A tyrosine on a loop, close to a flat stretch of strands, is the most distinctive residue of this site on the PapC-like C-terminal domain-containing protein from the Pseudomonas syringae group. Every structure and binding outcome here is computed rather than measured.

Target sequence: MVRFKAIVGRRVQFELVRADGSKVPLGASVEDEQGRALAVVDPGSQALVLSEQDVGSLRVRWSDQSCQAAFSLPPRDPARAYERIRVTCQ

Starting minibinder, 81 residues: GKPIYYELIFVSKKTGKKYLFLLENKKDYKNLDEMFEFIKKITGKKITYILKIVDEKGNVIEKKEYDDQDEAYEDIKKLKQ

Co-folded model of the target and the binder:
Amino acid sequence: MVRFKAIVGRRVQFELVRADGSKVPLGASVEDEQGRALAVVDPGSQALVLSEQDVGSLRVRWSDQSCQAAFSLPPRDPARAYERIRVTCQ
Amino acid sequence: GKPIYYELIFVSKKTGKKYLFLLENKKDYKNLDEMFEFIKKITGKKITYILKIVDEKGNVIEKKEYDDQDEAYEDIKKLKQ
């Protein structure tokens, strides 16, 4: 069975920074609040997520560690195909 | 429209799991080798590579598929801006 129409949303390149300033490792799993996998973190501590919400949070997991990143997206800009948003993951 | 970034998708042929990465700037392209090696390490060598070219409006204007890593890698390197 389907899934809902979770693919309708905004393309967001999240730049993730941990509270201590370090990077989130390559390969970390980015999940929604329900634990559904949304993306994998790239080598630059970035993840491309198709976000259905303008305000929410991501859970990021790797090994036996995790952090959470709250986000608030700017108003939609028709000149931008995607958003690039830096968030703290703690 | 005018292409502004690329989506690189690795699909495990064994599980169907997809790994999506955005390629736009020089930093992203510097990381390309590391991306390829990571994906091969966790999924093995049975991977479908998909490259999508995305325009300023968010439309996918071109999509290429590869089963050969070298072919995919070389085409992506040619897109470097």

That tyrosine is target Tyr82. Each mutant carries substitutions in the binder and is compared with the parent, the best design so far.

## Mutant 1

Problem: Lysine goes in place of Glu24, a loop residue that hydrogen-bonds to target Tyr82 and pairs with Arg84. Glutamine replaces helical Glu34, which rests on target Leu26 and Pro43. True or false: mutant and parent are predicted to bind about equally?

Solution: False; predicted binding improves, and this becomes the parent. Lys24 lies against Tyr82 without the polar bonds, while Gln34 only grazes its partners. These contacts do not explain the gain.

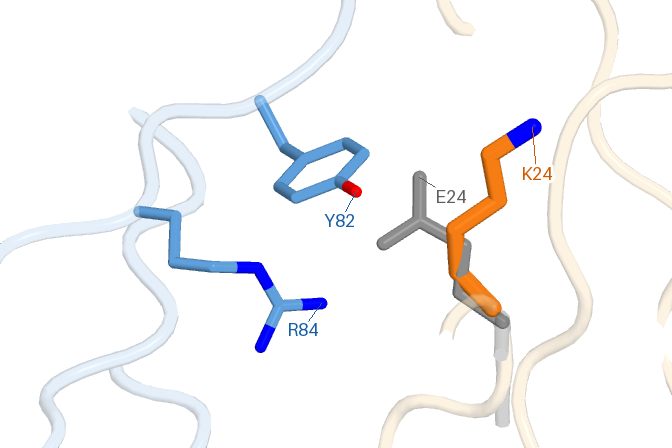
Lysine in place of Glu24 near Tyr82 and Arg84, with the old side chain gray, the new one orange and target residues blue. Only one of the repeated predictions is pictured each time, with dashes for its possible hydrogen bonds; some don't hold up in repeat predictions, and the text doesn't count them.

## Mutant 2

Problem: Valine goes in place of Leu22, on the second strand, which contacts target Gln13, Leu48 and Tyr82. If the budget covers only predicted improvements, does this qualify?

Solution: It doesn't; predicted binding falls sharply, and no reliable pose emerges. Valine, shorter and branched near the backbone, probably cannot fill leucine's space.

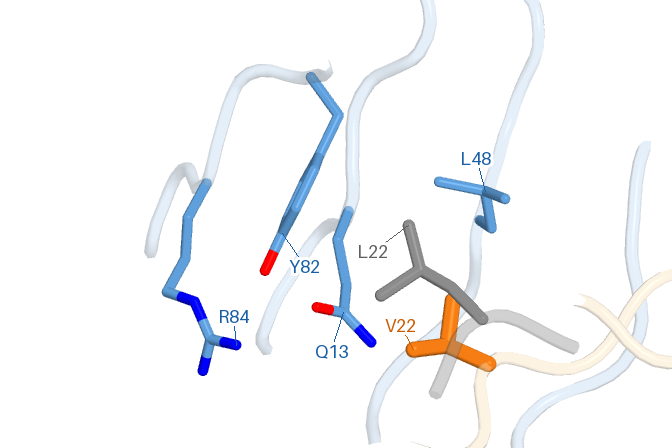
Valine in place of Leu22, with target Gln13, Leu48 and Tyr82.

## Mutant 3

Problem: Methionine goes in place of Leu20, a strand residue touching target Leu48. Would this count as affinity maturation in the model?

Solution: Yes, predicted affinity rises, and the substitution is kept. Met20 still touches Leu48; its longer, flexible chain may settle better against that hydrophobic neighbor.

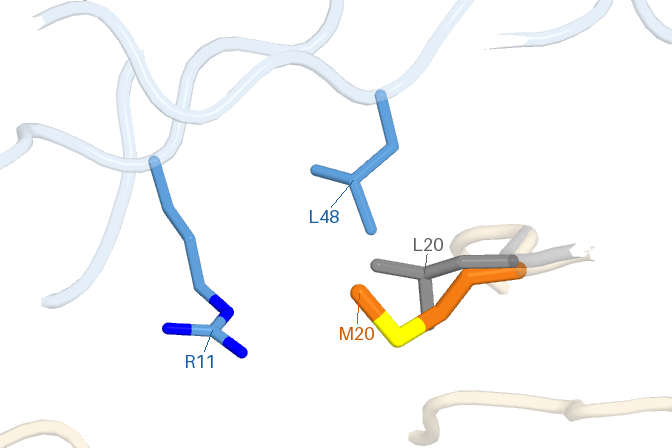
Methionine in place of Leu20, with target Arg11 and Leu48.

## Mutant 4

Problem: Isoleucine goes in place of Leu22, which meets target Gln13, Leu48 and Tyr82. Glutamine replaces loop residue Glu56, which skims target Pro78 through Ala81. Is it true that predicted binding stays about equal?

Solution: False; it is far weaker. Ile22 keeps the same partners and Gln56 stays peripheral, but binder Asp28 loses a hydrogen bond to target Gln13. Together with valine's result, this suggests that early branching fits poorly, though Gln56 may contribute.

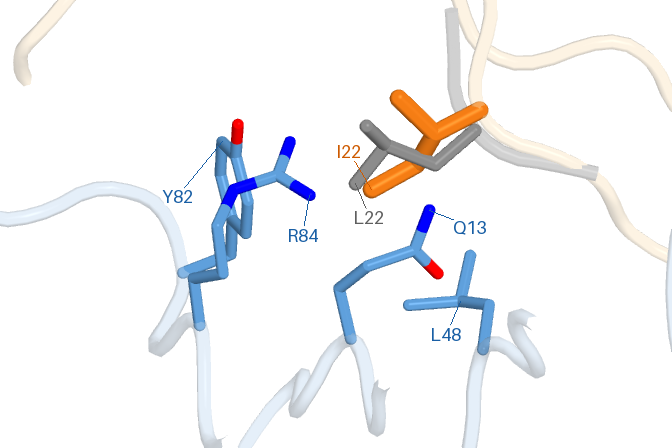
Isoleucine in place of Leu22, with target Gln13, Leu48 and Tyr82.

## Mutant 5

Problem: Arginine goes in place of Tyr5, which lies on target Tyr82 from the first strand. Leucine replaces loop residue Gly58, which brushes target Ala81. Does this earn a place among predicted improvements?

Solution: It doesn't; modelled binding drops steeply. Arg5 still meets Tyr82, and Leu58 reaches target Arg11, Ala81 and Tyr82, but binder Leu22 leaves target Leu48. Positive charge near Arg11 or added bulk could be responsible.

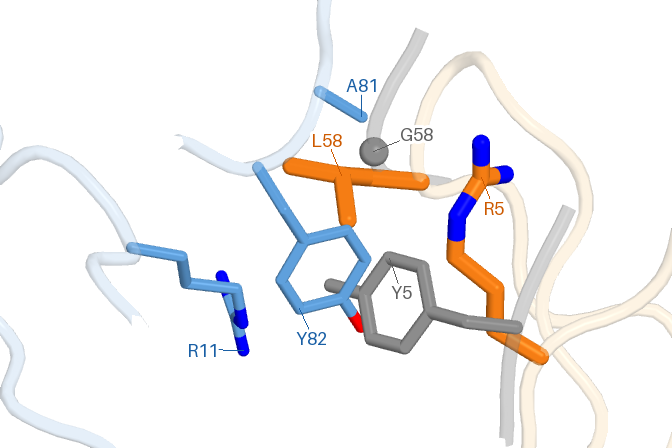
Arginine in place of Tyr5 and leucine in place of Gly58, with target Arg11, Ala81 and Tyr82.

## Mutant 6

Problem: Glutamate goes in place of both Lys27 and Asp28 in the helix. Lys27 pairs with target Glu15 and touches Gln46. Asp28 bonds to target Gln13, Gln46 and Arg84 but sits near the like-charged Asp42. Does predicted affinity mature?

Solution: No, it stays roughly flat, and the parent stands. Glu27 makes only glancing contact, while Glu28 keeps just the Arg84 salt bridge. Relief from repulsion by Asp42 may offset the lost bonds.

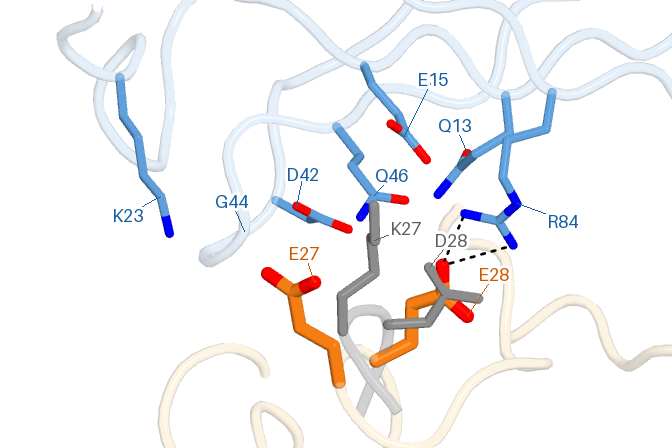
Glutamate in place of Lys27 and Asp28, with target Glu15, Asp42, Gln46 and Arg84.

## Mutant 7

Problem: Tyrosine goes in place of helical Asn31, which rests on target Pro43. True or false: the two designs are expected to bind about equally?

Solution: False; the mutant is predicted to bind far worse. Tyr31 covers target Pro43 and Gly44, but binder Asp28 loses its bonds to target Gln13 and Arg84. The large ring may nudge the helix aside.

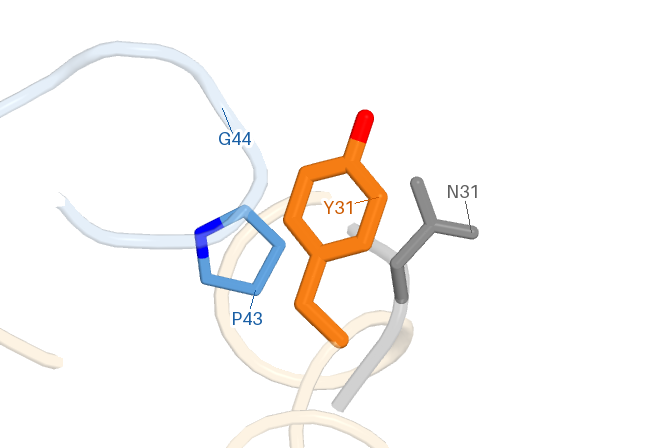
Tyrosine in place of Asn31, with target Pro43 and Gly44.

## Mutant 8

Problem: Glutamate returns in place of Lys24, which lies on target Tyr82. Methionine replaces Asp28, which bonds to target Gln13, Gln46 and Arg84 close to Asp42. Is this worth funding as a predicted improvement?

Solution: It is; computed binding goes up, making this the parent. Glu24 pairs with Arg84, Met28 lies against target Asp42 and Pro43, and binder Glu7 gains a hydrogen bond to Tyr82. Moving negative charge away from Asp42 while still satisfying Arg84 plausibly helps, though neither substitution is tested alone.

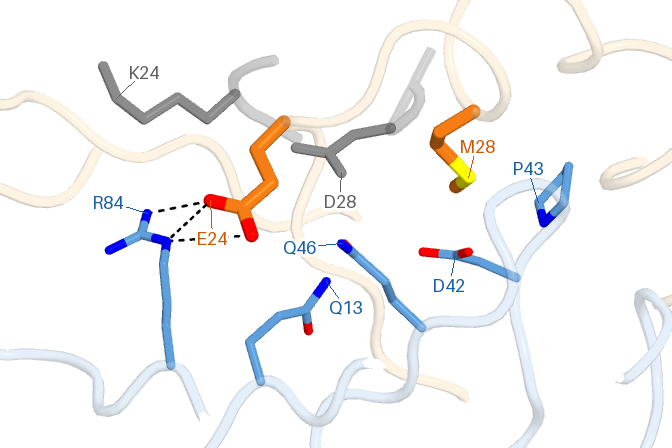
Glutamate in place of Lys24 and methionine in place of Asp28, with target Asp42, Pro43 and Arg84 and the old binder overlaid on the new pose.

## Mutant 9

Problem: Alanine goes in place of helical Phe38, which covers target Gly27 and Val40. Leucine replaces Val54, a third-strand residue at the edge of target Tyr82. Is this predicted to be affinity-maturing?

Solution: No, predicted affinity hardly moves, so neither is kept. Ala38 touches target Leu26, and Leu54 remains marginal. Binder Ile42 now meets Val40, perhaps compensating for the missing ring.

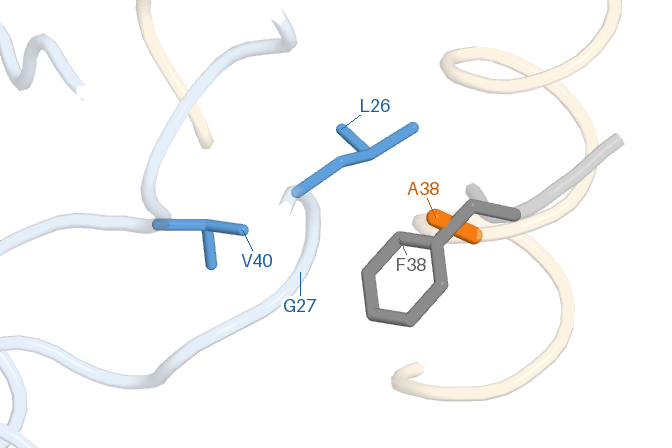
Alanine in place of Phe38, with target Leu26, Gly27 and Val40.

## Mutant 10

Problem: Leucine returns in place of Met20, beside target Leu48. Serine replaces its strand neighbor Phe21, which lies on target Val40 and Asp42. Is a claim of about equal predicted binding true?

Solution: No; the mutant fares far worse and has no dependable pose. Earlier designs dock with Leu20, so losing the large hydrophobic ring is the likelier cause.

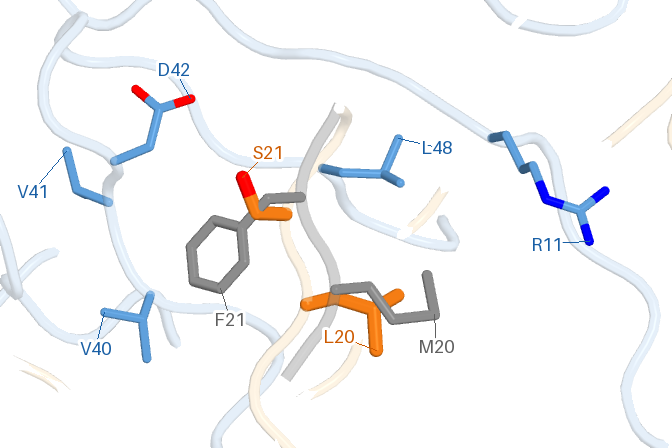
Leucine in place of Met20 and serine in place of Phe21, with target Val40, Asp42 and Leu48.

## Mutant 11

Problem: Arginine goes in place of Tyr5, next to target Tyr82. Glutamine replaces helical Met35, which spans target Leu26, Asp42 and Pro43. Does this qualify as a predicted gain?

Solution: It doesn't; expected binding falls greatly, with no trustworthy pose. Both substitutions make a packing side chain more polar, and either could be the cause.

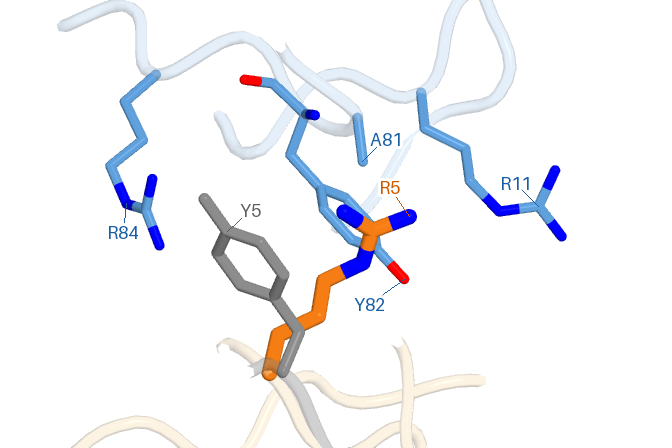
Arginine in place of Tyr5, overlaid on the parent's pose, with target Arg11, Tyr82 and Arg84.

## Mutant 12

Problem: Isoleucine goes in place of Met35, which contacts target Leu26, Asp42 and Pro43. Would the model call this affinity maturation?

Solution: No, predicted affinity erodes severely. Ile35 reaches only Pro43, and binder Glu7 loses its hold on target Tyr82. Hydrophobicity alone seems insufficient; methionine's reach probably matters.

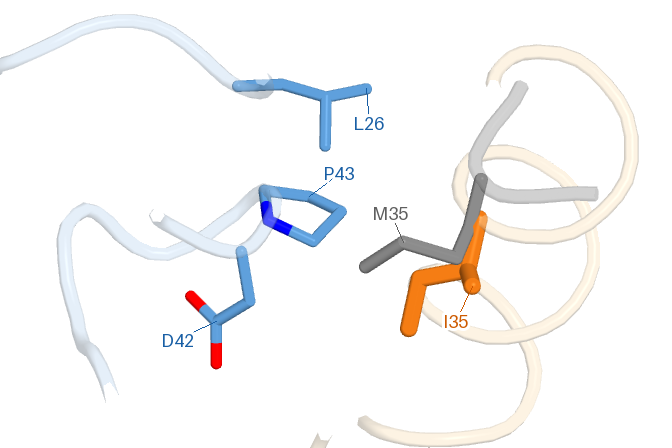
Isoleucine in place of Met35, with target Leu26, Asp42 and Pro43.

## Mutant 13

Problem: Tyrosine goes in place of Asn31, beside target Pro43, now in the parent carrying Met28. True or false: predicted binding is about unchanged?

Solution: False; it is weaker. Tyr31 still touches Pro43, but binder Asn25 loses its hydrogen bonds to target Asp42 and Gln46. Again, the ring appears to disturb nearby polar contacts.

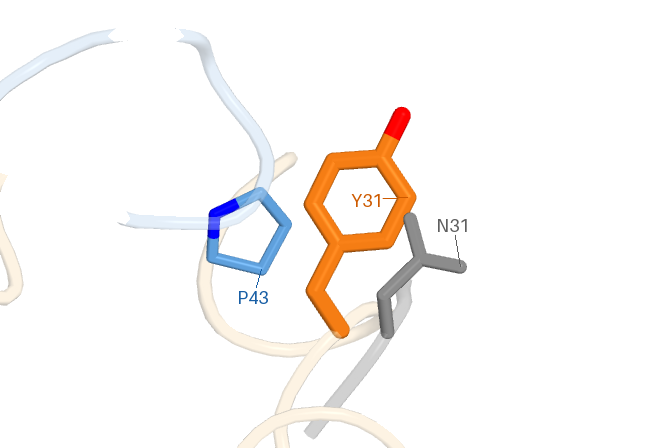
Tyrosine in place of Asn31, with target Pro43.

## Mutant 14

Problem: Tyrosine goes in place of Asn31, on target Pro43, and methionine replaces helical Ile39, which has no lasting target contact. Does this pair merit a budget reserved for predicted gains?

Solution: It doesn't; modelled binding goes down. Tyr31 touches Pro43, Met39 stays out of the interface, and binder Asn25 loses the same bonds. The tyrosine is the probable cause.

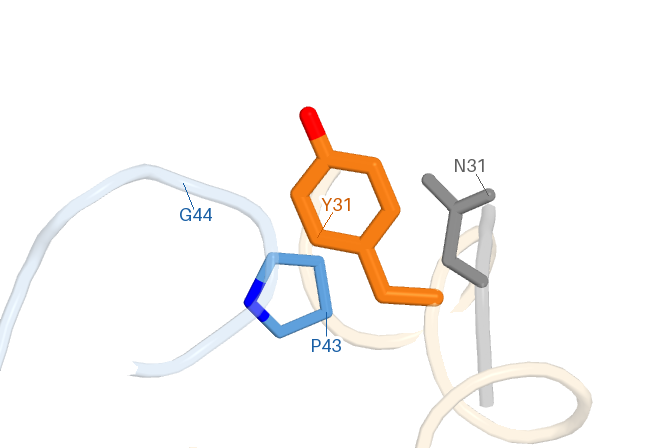
Tyrosine in place of Asn31, with target Pro43 and Gly44.

## Mutant 15

Problem: Phenylalanine goes in place of Tyr5, which rests on target Tyr82. Does removing the hydroxyl mature predicted affinity?

Solution: No, it erodes it greatly. Phe5 touches target Arg11, Ala81 and Tyr82, while binder Glu7 loses its contact with Tyr82. A shifted ring may disrupt that arrangement.

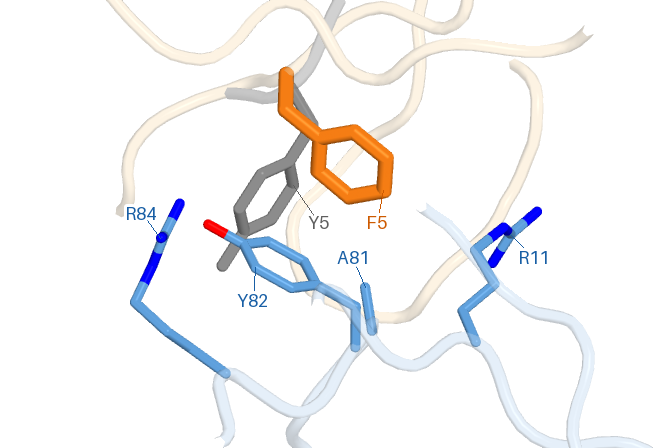
Phenylalanine in place of Tyr5, with target Arg11, Ala81 and Tyr82.

## Mutant 16

Problem: Phenylalanine goes in place of Tyr5, beside target Tyr82, and tyrosine replaces Lys64, a fourth-strand residue without steady target contact. True or false: mutant and parent are predicted to bind about equally?

Solution: True, so the parent stays. Phe5 touches target Tyr82 and Arg84, and binder Glu7 keeps its bond to Tyr82. Tyr64 makes no steady contact, so its apparent rescue is unexplained, and the hydroxyl cannot be called essential.

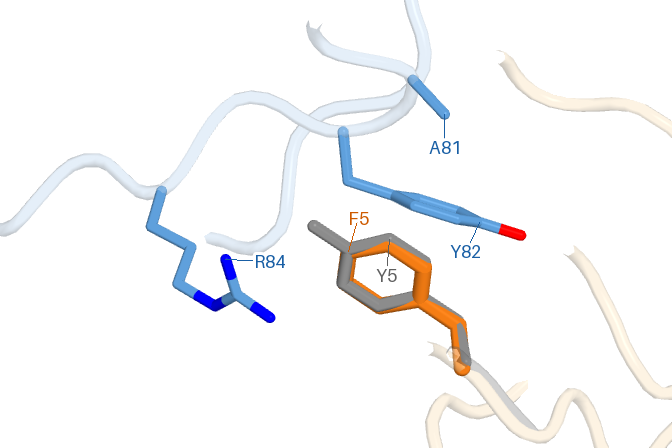
Phenylalanine in place of Tyr5, with target Ala81, Tyr82 and Arg84.

## What this target wants

Mutant 8 is the best design, predicted to bind far better than the start, with a confidently modelled interface. It carries methionine in place of Leu20 and Asp28, and glutamine in place of Glu34.

Final sequence: GKPIYYELIFVSKKTGKKYMFLLENKKMYKNLDQMFEFIKKITGKKITYILKIVDEKGNVIEKKEYDDQDEAYEDIKKLKQ

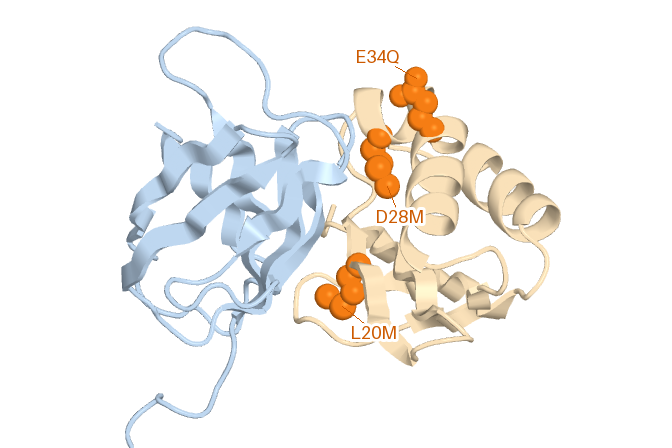
The final complex, with the target pale blue, the binder pale orange and side chains differing from the start as orange spheres.

The predictions favor a hydrophobic binder strand: Met20 against target Leu48, Phe21 over Val40 and Asp42, and Leu22 against Gln13 and Tyr82. Binder Tyr5 also suits Tyr82, while Glu7 and Glu24 answer target Arg11 and Arg84. Around target Asp42 and Pro43, they favor binder Asn25 for hydrogen bonding, uncharged Met28, compact Asn31 and long, flexible Met35. Binder Phe38 appears more negotiable.

They disfavor valine or isoleucine at binder position 22, tyrosine at 31 and isoleucine at 35. Phenylalanine at 5 is risky, as are arginine at 5, serine at 21 and glutamine at 35, although those three appear only alongside other substitutions.